Engineer: Which surface does this nanobody cover on its target, a bacterial transporter or perhaps one domain of it?

The target sequence is: MSTSEHNALHGKTLEQILTELVAHYQWAGLAERVEVRCFQRDPSIKSSLTFLRKTPWAREKVEQLYVKMQRRG

The starting binder is: QVQLQESGGGLVQAGGSLRLSCAASGFISSIAAMGWYRQAPGKEREFVAAIDRDGFTAYADSVKGRFTISRDNAKNTVYLQMNSLKPEDTAVYYCAAHLRGGVSDYDYWGQGTQVTVSS

Analyst: A partly hydrophobic patch with charged edges. Target W57 meets binder A33, A50, A58, H98 and Y106. Target E35 forms a salt bridge with binder R53, and target K61 pairs with binder D52 and D54. All structures and outcomes here are computed predictions, not measurements.

Engineer: The first mutant is A32K in CDR1, where the alanine grazes target E35. Is it true that it binds about as well as the start?

Analyst: False; predicted binding is far worse. The mutant has no reliable placement on the target. Lysine could complement glutamate, but it may be too long for this space. The starting design stays.

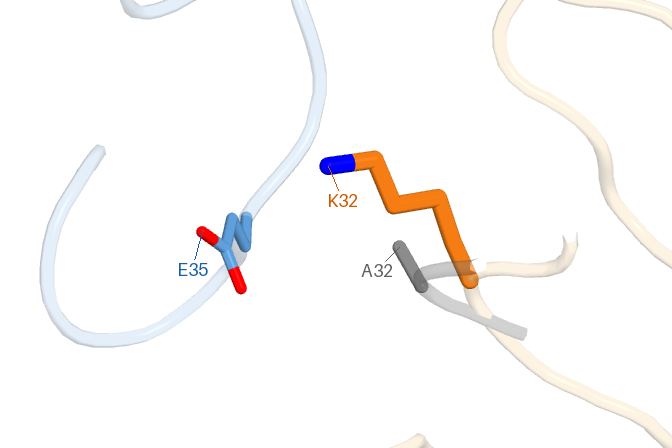
A32K beside target E35, with the old side chain gray, the new one orange and the target residue blue. Only one of the repeated predictions is pictured each time, with dashes for its possible hydrogen bonds; the text follows the consensus of the predictions, so the two can differ.

Engineer: Next come T57R, A58S and Y106P. Binder T57 brushes target E60, A58 rests against target W57 and E60, and Y106 lies against that tryptophan and hydrogen-bonds to it. What happens to binding?

Analyst: It is predicted to deteriorate, so these are dropped. No dependable bound structure emerges. Disturbing two neighbours of the tryptophan is a plausible cause, but no substitution is tested alone.

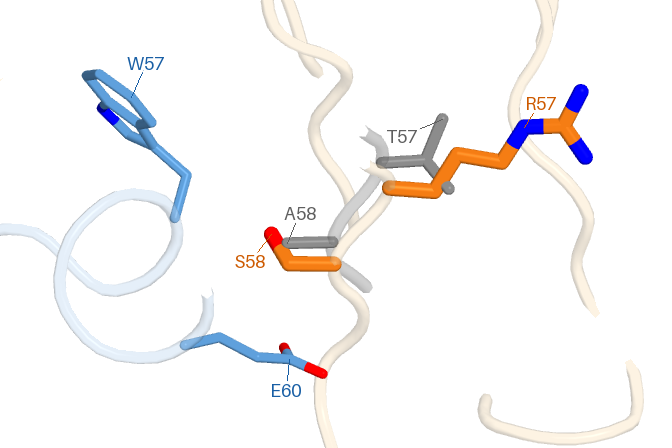
A58S and T57R with target W57 and E60.

Engineer: In CDR3, L99 has no lasting target contact and G101 skims target R37 and Q40. Is binding preserved, improved or reduced following L99D and G101D?

Analyst: Greatly improved in the prediction, making this the best design so far. D99 still has no lasting contact, and D101 only skims target Q40. Elsewhere, binder A32 settles against target E35, binder R100 forms a salt bridge with that glutamate, and binder H98 meets target V36, while binder V103 stops resting on target R37. The aspartates may help indirectly by repositioning the loop.

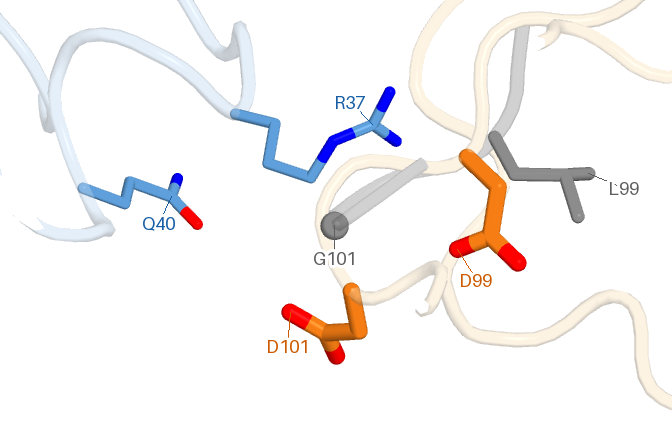
G101D and L99D with target R37 and Q40.

Engineer: From there, D99G removes one new aspartate, and G102S replaces a glycine that lightly touches target R37 and R41. Does the pair strengthen binding?

Analyst: No, modelled binding gets much weaker, and neither is kept. G99 makes no steady contact, and S102 grazes target R37 and F51. Binder D52 gains contact with target W57 as binder F47 loses it, and binder A32 and R53 let go of target E35. Glycine at 99 may loosen the loop, though its effect is not isolated.

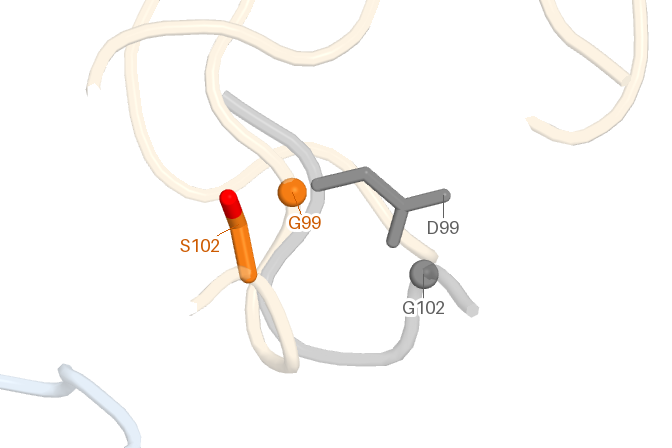
G102S and D99G, with the old binder superimposed on the new pose.

Engineer: Now R53H, A58R and S104D. R53 pairs with target E35, A58 sits against target W57 and E60, and the backbone of S104 hydrogen-bonds to target R37. What happens to affinity?

Analyst: Predicted affinity falls sharply, and the mutant is set aside. Its position on the target is uncertain. Histidine is shorter than arginine and mostly neutral, so it probably cannot keep the salt bridge, while arginine at 58 may crowd the tryptophan.

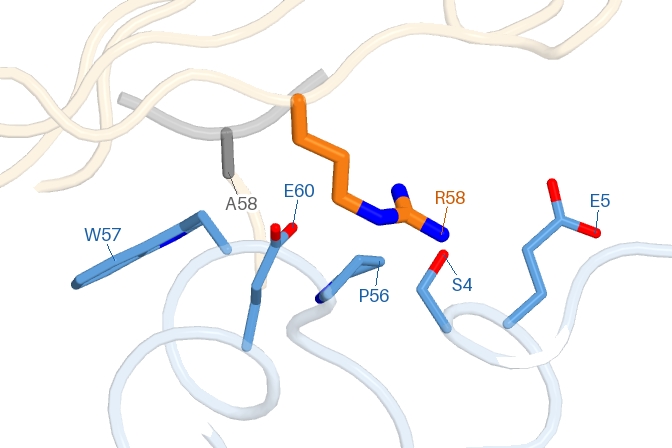
A58R with target P56, W57 and E60, along with S4 and E5.

Engineer: A32P and R53K change two partners of target E35, one resting against it and one making a salt bridge. This mutant and the best design so far bind about equally: true or false?

Analyst: False; it is computed to bind far worse and is discarded, with no trustworthy bound arrangement. Lysine keeps the charge but lacks arginine's forked hydrogen-bonding group, and proline may distort CDR1. Either could be responsible.

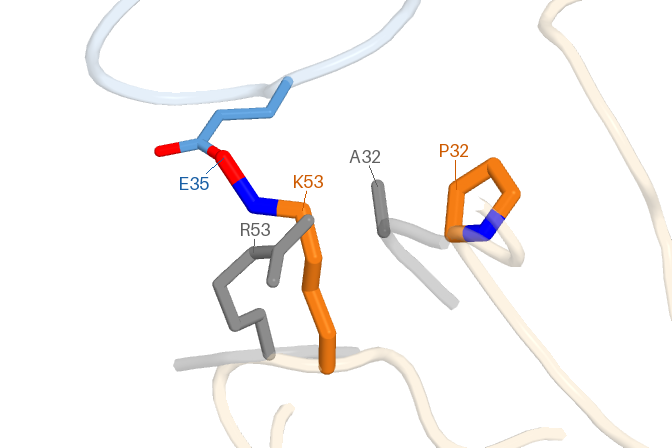
R53K and A32P around target E35.

Engineer: Binder A50 touches target W57, D52 makes its salt bridge with target K61, and S104 has its backbone bond to target R37. What happens to binding with A50I, D52N and S104N?

Analyst: It is expected to deteriorate greatly, so none carries forward. The contacts cannot be placed with confidence. Branched isoleucine may not fit where alanine meets the tryptophan, though the other substitutions could contribute.

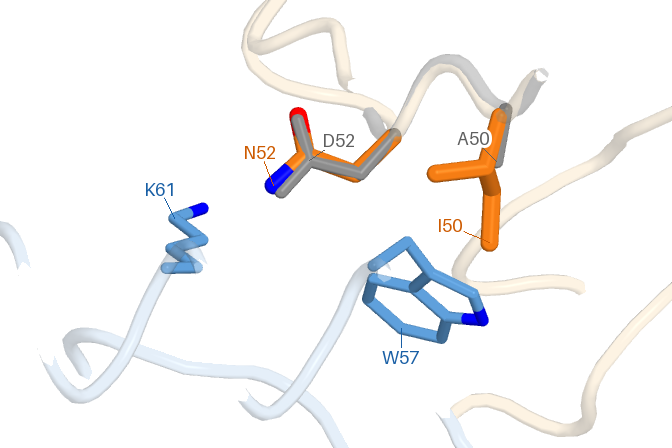
D52N and A50I with target W57 and K61, the mutant overlaid on the earlier design's pose.

Engineer: D52M alone replaces that CDR2 aspartate, which lies along target K61 and pairs with its charge. Is binding preserved, improved or reduced?

Analyst: Improved, by prediction, and this becomes the best design so far. M52 nestles against both target W57 and K61. Flexible, nonpolar methionine suits an aromatic ring and a lysine's hydrocarbon stem, which probably outweighs the lost charge pair. Salt bridges also appear from binder D105 to target R41 and from binder D107 to target R37.

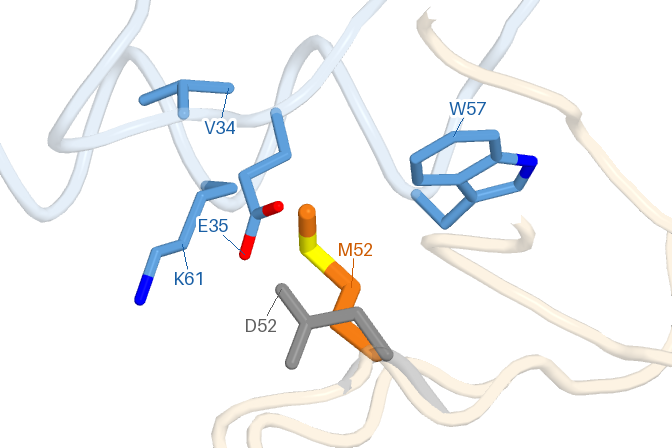
D52M with target V34, E35, W57 and K61.

Engineer: Next are V103Q and D105Q. The V103 backbone hydrogen-bonds to target R41, while D105 pairs with that arginine and bonds through its backbone to target R37. Do they strengthen binding?

Analyst: No, predicted binding gets weaker, and both are dropped. Q103 only brushes target R37, while Q105 lies against target F51, K54 and T55, bonding to the lysine's backbone. Binder H98 and D99 lose hydrogen bonds to target R37, although binder G102 gains one. The loop seems to shift into a less favorable position.

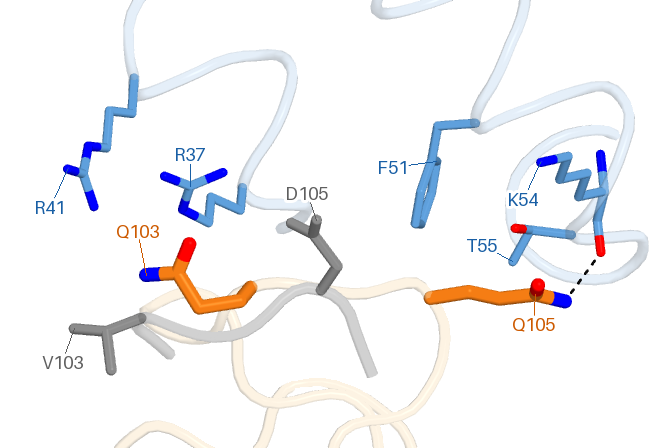
D105Q and V103Q with target R37, R41, F51, K54 and T55, the old binder overlaid on the new pose.

Engineer: Binder R100 contacts target E35 and Q40, with a salt bridge to the former, and the G102 backbone bonds to target R41. What happens to affinity with R100Q and G102W?

Analyst: Computed affinity falls steeply, so the best design so far stands. Q100 makes a backbone-to-backbone hydrogen bond with target R37, and W102 reaches target C38 and F51. Binder A32 and R53 lose target E35, and binder H98 loses its bond to the target R37 backbone. Accommodating the bulky tryptophan may displace the binder.

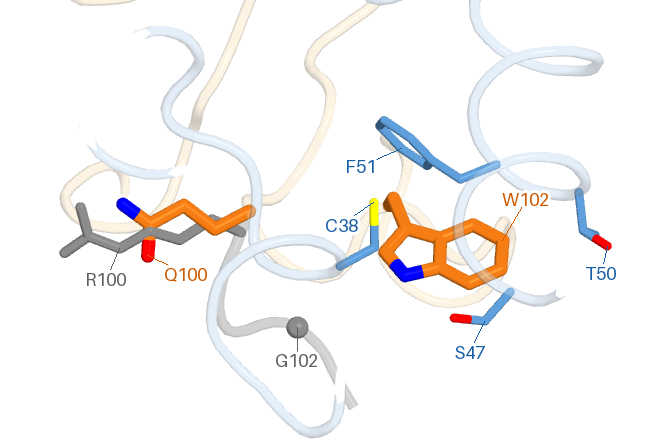
G102W and R100Q with target C38, S47, T50 and F51, the old binder overlaid on the new pose.

Engineer: R100V, D101S and G102S change those same two residues, plus the aspartate that skims target Q40. Is it true that binding stays about equal?

Analyst: False; the mutant is predicted to bind better and becomes the best design so far. V100 fits against target E35, V36 and Q40. S101 grazes target R41, and S102 keeps the backbone bond to it. Valine's compact fit may compensate for the lost salt bridge, but the credit belongs to the set. G102S also appears in an earlier losing mutant, so its own value is unclear.

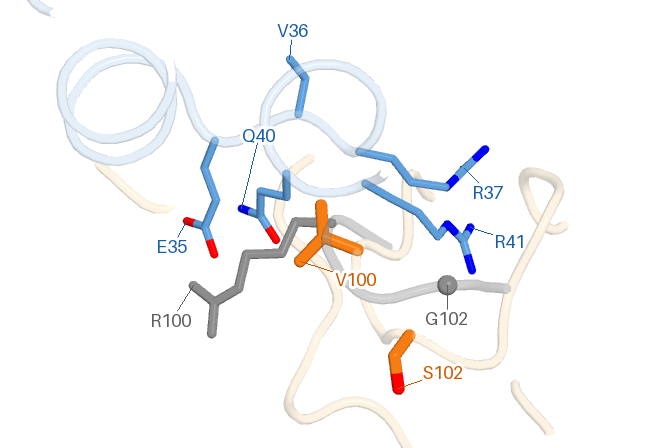
R100V and G102S with target E35, V36, R37, Q40 and R41.

Engineer: Then D54Q, S104D and D107Q. Binder D54 pairs with target K61, the S104 backbone now bonds to target R41, and D107 pairs with target R37. What happens to binding?

Analyst: It deteriorates greatly in the prediction, and the set is rejected. Q54 lies against target E35, while D104 and Q107 have no stable contact. Binder M52 gains target V34, but binder H98 and D99 lose bonds to target R37. Removing salt bridges from both CDR2 and CDR3 probably contributes.

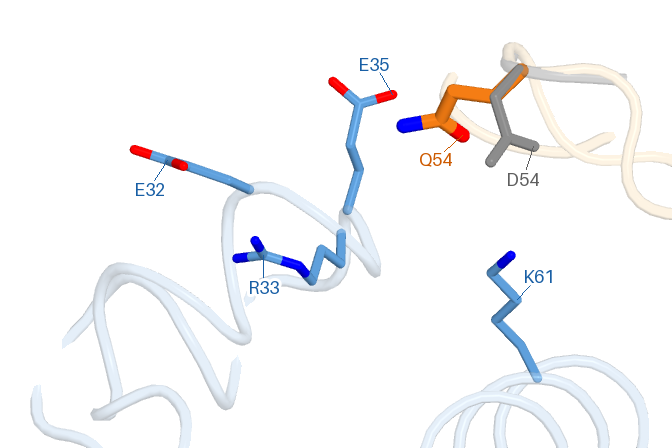
D54Q with target E32, R33, E35 and K61.

Engineer: Consider V100D, S102Q and D107Q. V100 rests on target E35, V36 and Q40, S102 has its backbone bond to target R41, and D107 its bridge to target R37. Is binding preserved, improved or reduced?

Analyst: Reduced, as modelled, so nothing is adopted. D100 and Q102 both hydrogen-bond with target R37, and Q107 loses steady contact. Binder A32 and R53 release target E35, and binder H98 leaves target V36. An aspartate at 100 may be repelled by the nearby glutamate, compounding the lost bridge at 107.

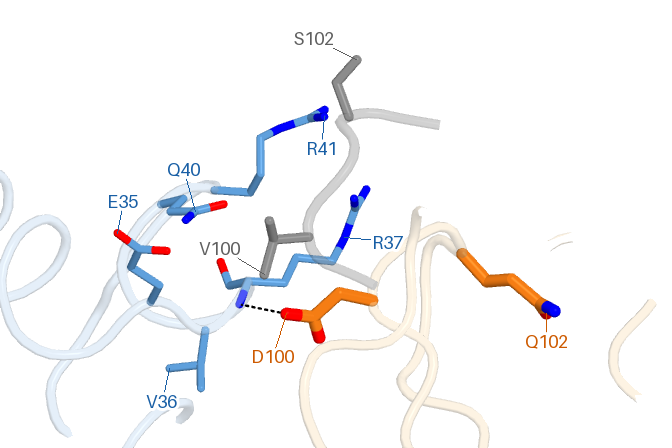
V100D and S102Q with target E35, V36, R37, Q40 and R41.

Engineer: The backbones of binder D99 and S102 bond to target R37 and R41 respectively, and Y106 now just brushes target R37. Do D99L, S102G and Y106S strengthen binding?

Analyst: No, expected binding is weaker, and they are left behind. G102 keeps its bond, but L99 merely grazes target R37 and S106 has no lasting contact. Binder H98 no longer rests against target V36 and R37. This fits the idea that aspartate at 99 helps shape the loop, without proving it.

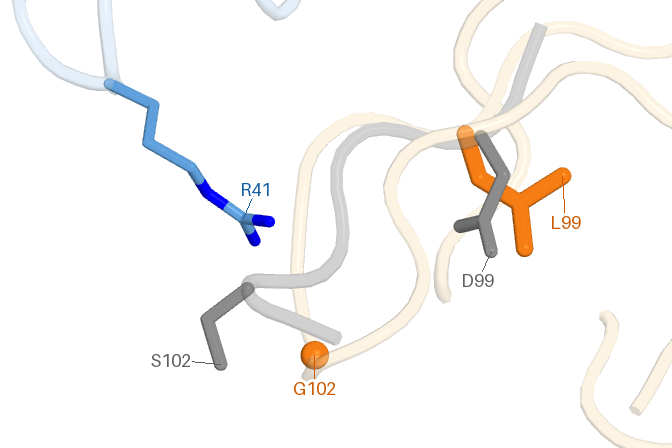
S102G and D99L with target R41.

Engineer: D105G removes the side chain that pairs with target R41, at a residue whose backbone bonds to target R37. What happens to affinity?

Analyst: Predicted affinity holds about steady, and the design retains D105. Glycine preserves the backbone bond, which suggests that this particular salt bridge adds little.

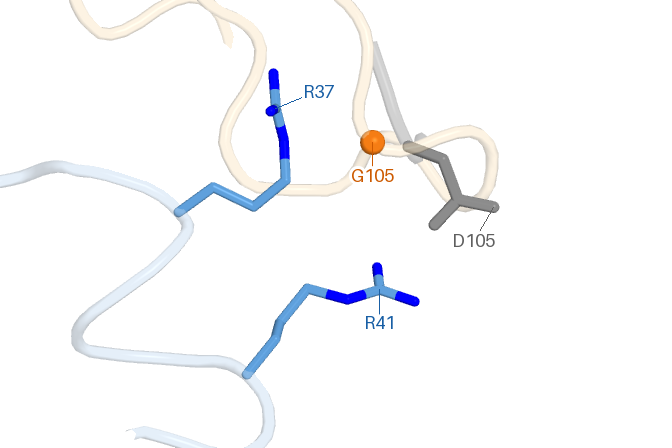
D105G with target R37 and R41.

Engineer: R53Y and D107S replace the salt-bridge partners of target E35 and R37. This mutant and the best design so far bind about equally: true or false?

Analyst: False; it is predicted to bind far worse and is not kept. No reliable complex is available to explain why, but neither tyrosine nor serine supplies the missing charge, so either loss may matter.

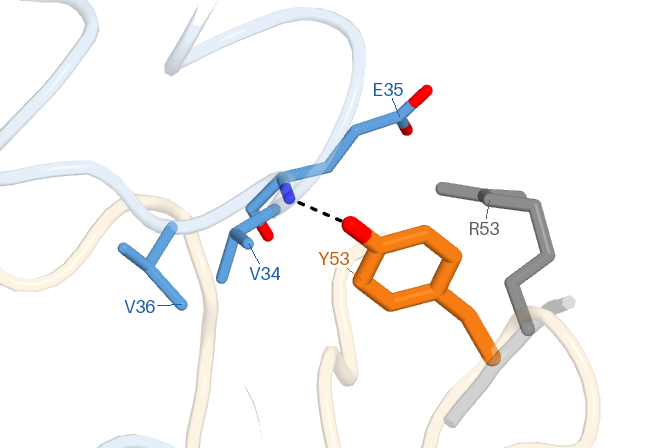
R53Y with target V34, E35 and V36.

Engineer: Which design comes out best overall?

Analyst: The one carrying D52M, L99D, R100V, G101S and G102S relative to the start, with far better predicted binding and a confidently modelled interface.

Its sequence is: QVQLQESGGGLVQAGGSLRLSCAASGFISSIAAMGWYRQAPGKEREFVAAIMRDGFTAYADSVKGRFTISRDNAKNTVYLQMNSLKPEDTAVYYCAAHDVSSVSDYDYWGQGTQVTVSS

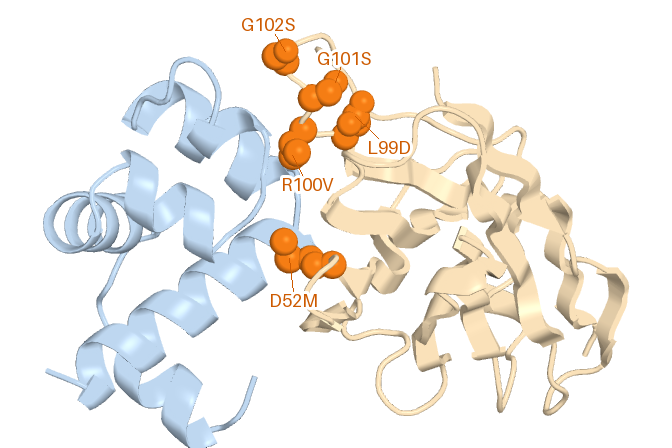
The whole final complex, with the target pale blue, the binder pale orange and side chains that differ from the start as orange spheres.

Engineer: So what does this target want from a binder?

Analyst: The predictions favor a nonpolar cradle for target W57, built from binder F47, small alanines at 33, 50 and 58, and methionine at 52, the only gain traced to a single substitution. Beside it, binder F56 lays an aromatic ring against target E60, K61 and Q64, and binder H98 spans target V36, R37, F51 and W57.

Around that core, they favor a small residue at binder 32 and complementary charges: binder R53 for target E35, binder D54 for target K61, and binder D107 for target R37. In CDR3, they favor aspartate at 99, compact valine at 100 and small residues at 101 and 102, with the backbone hydrogen-bonding to target R37 and R41. Most of these preferences come from combined substitutions, while the charge at 105, removed alone, appears dispensable.

They argue against lysine at binder 32 and, less certainly, against bulk at 50, 58 or 102, an acid at 100 or 104, and replacing R53. Above all, they disfavor new contacts that come at the cost of the existing hold on target E35 and R37.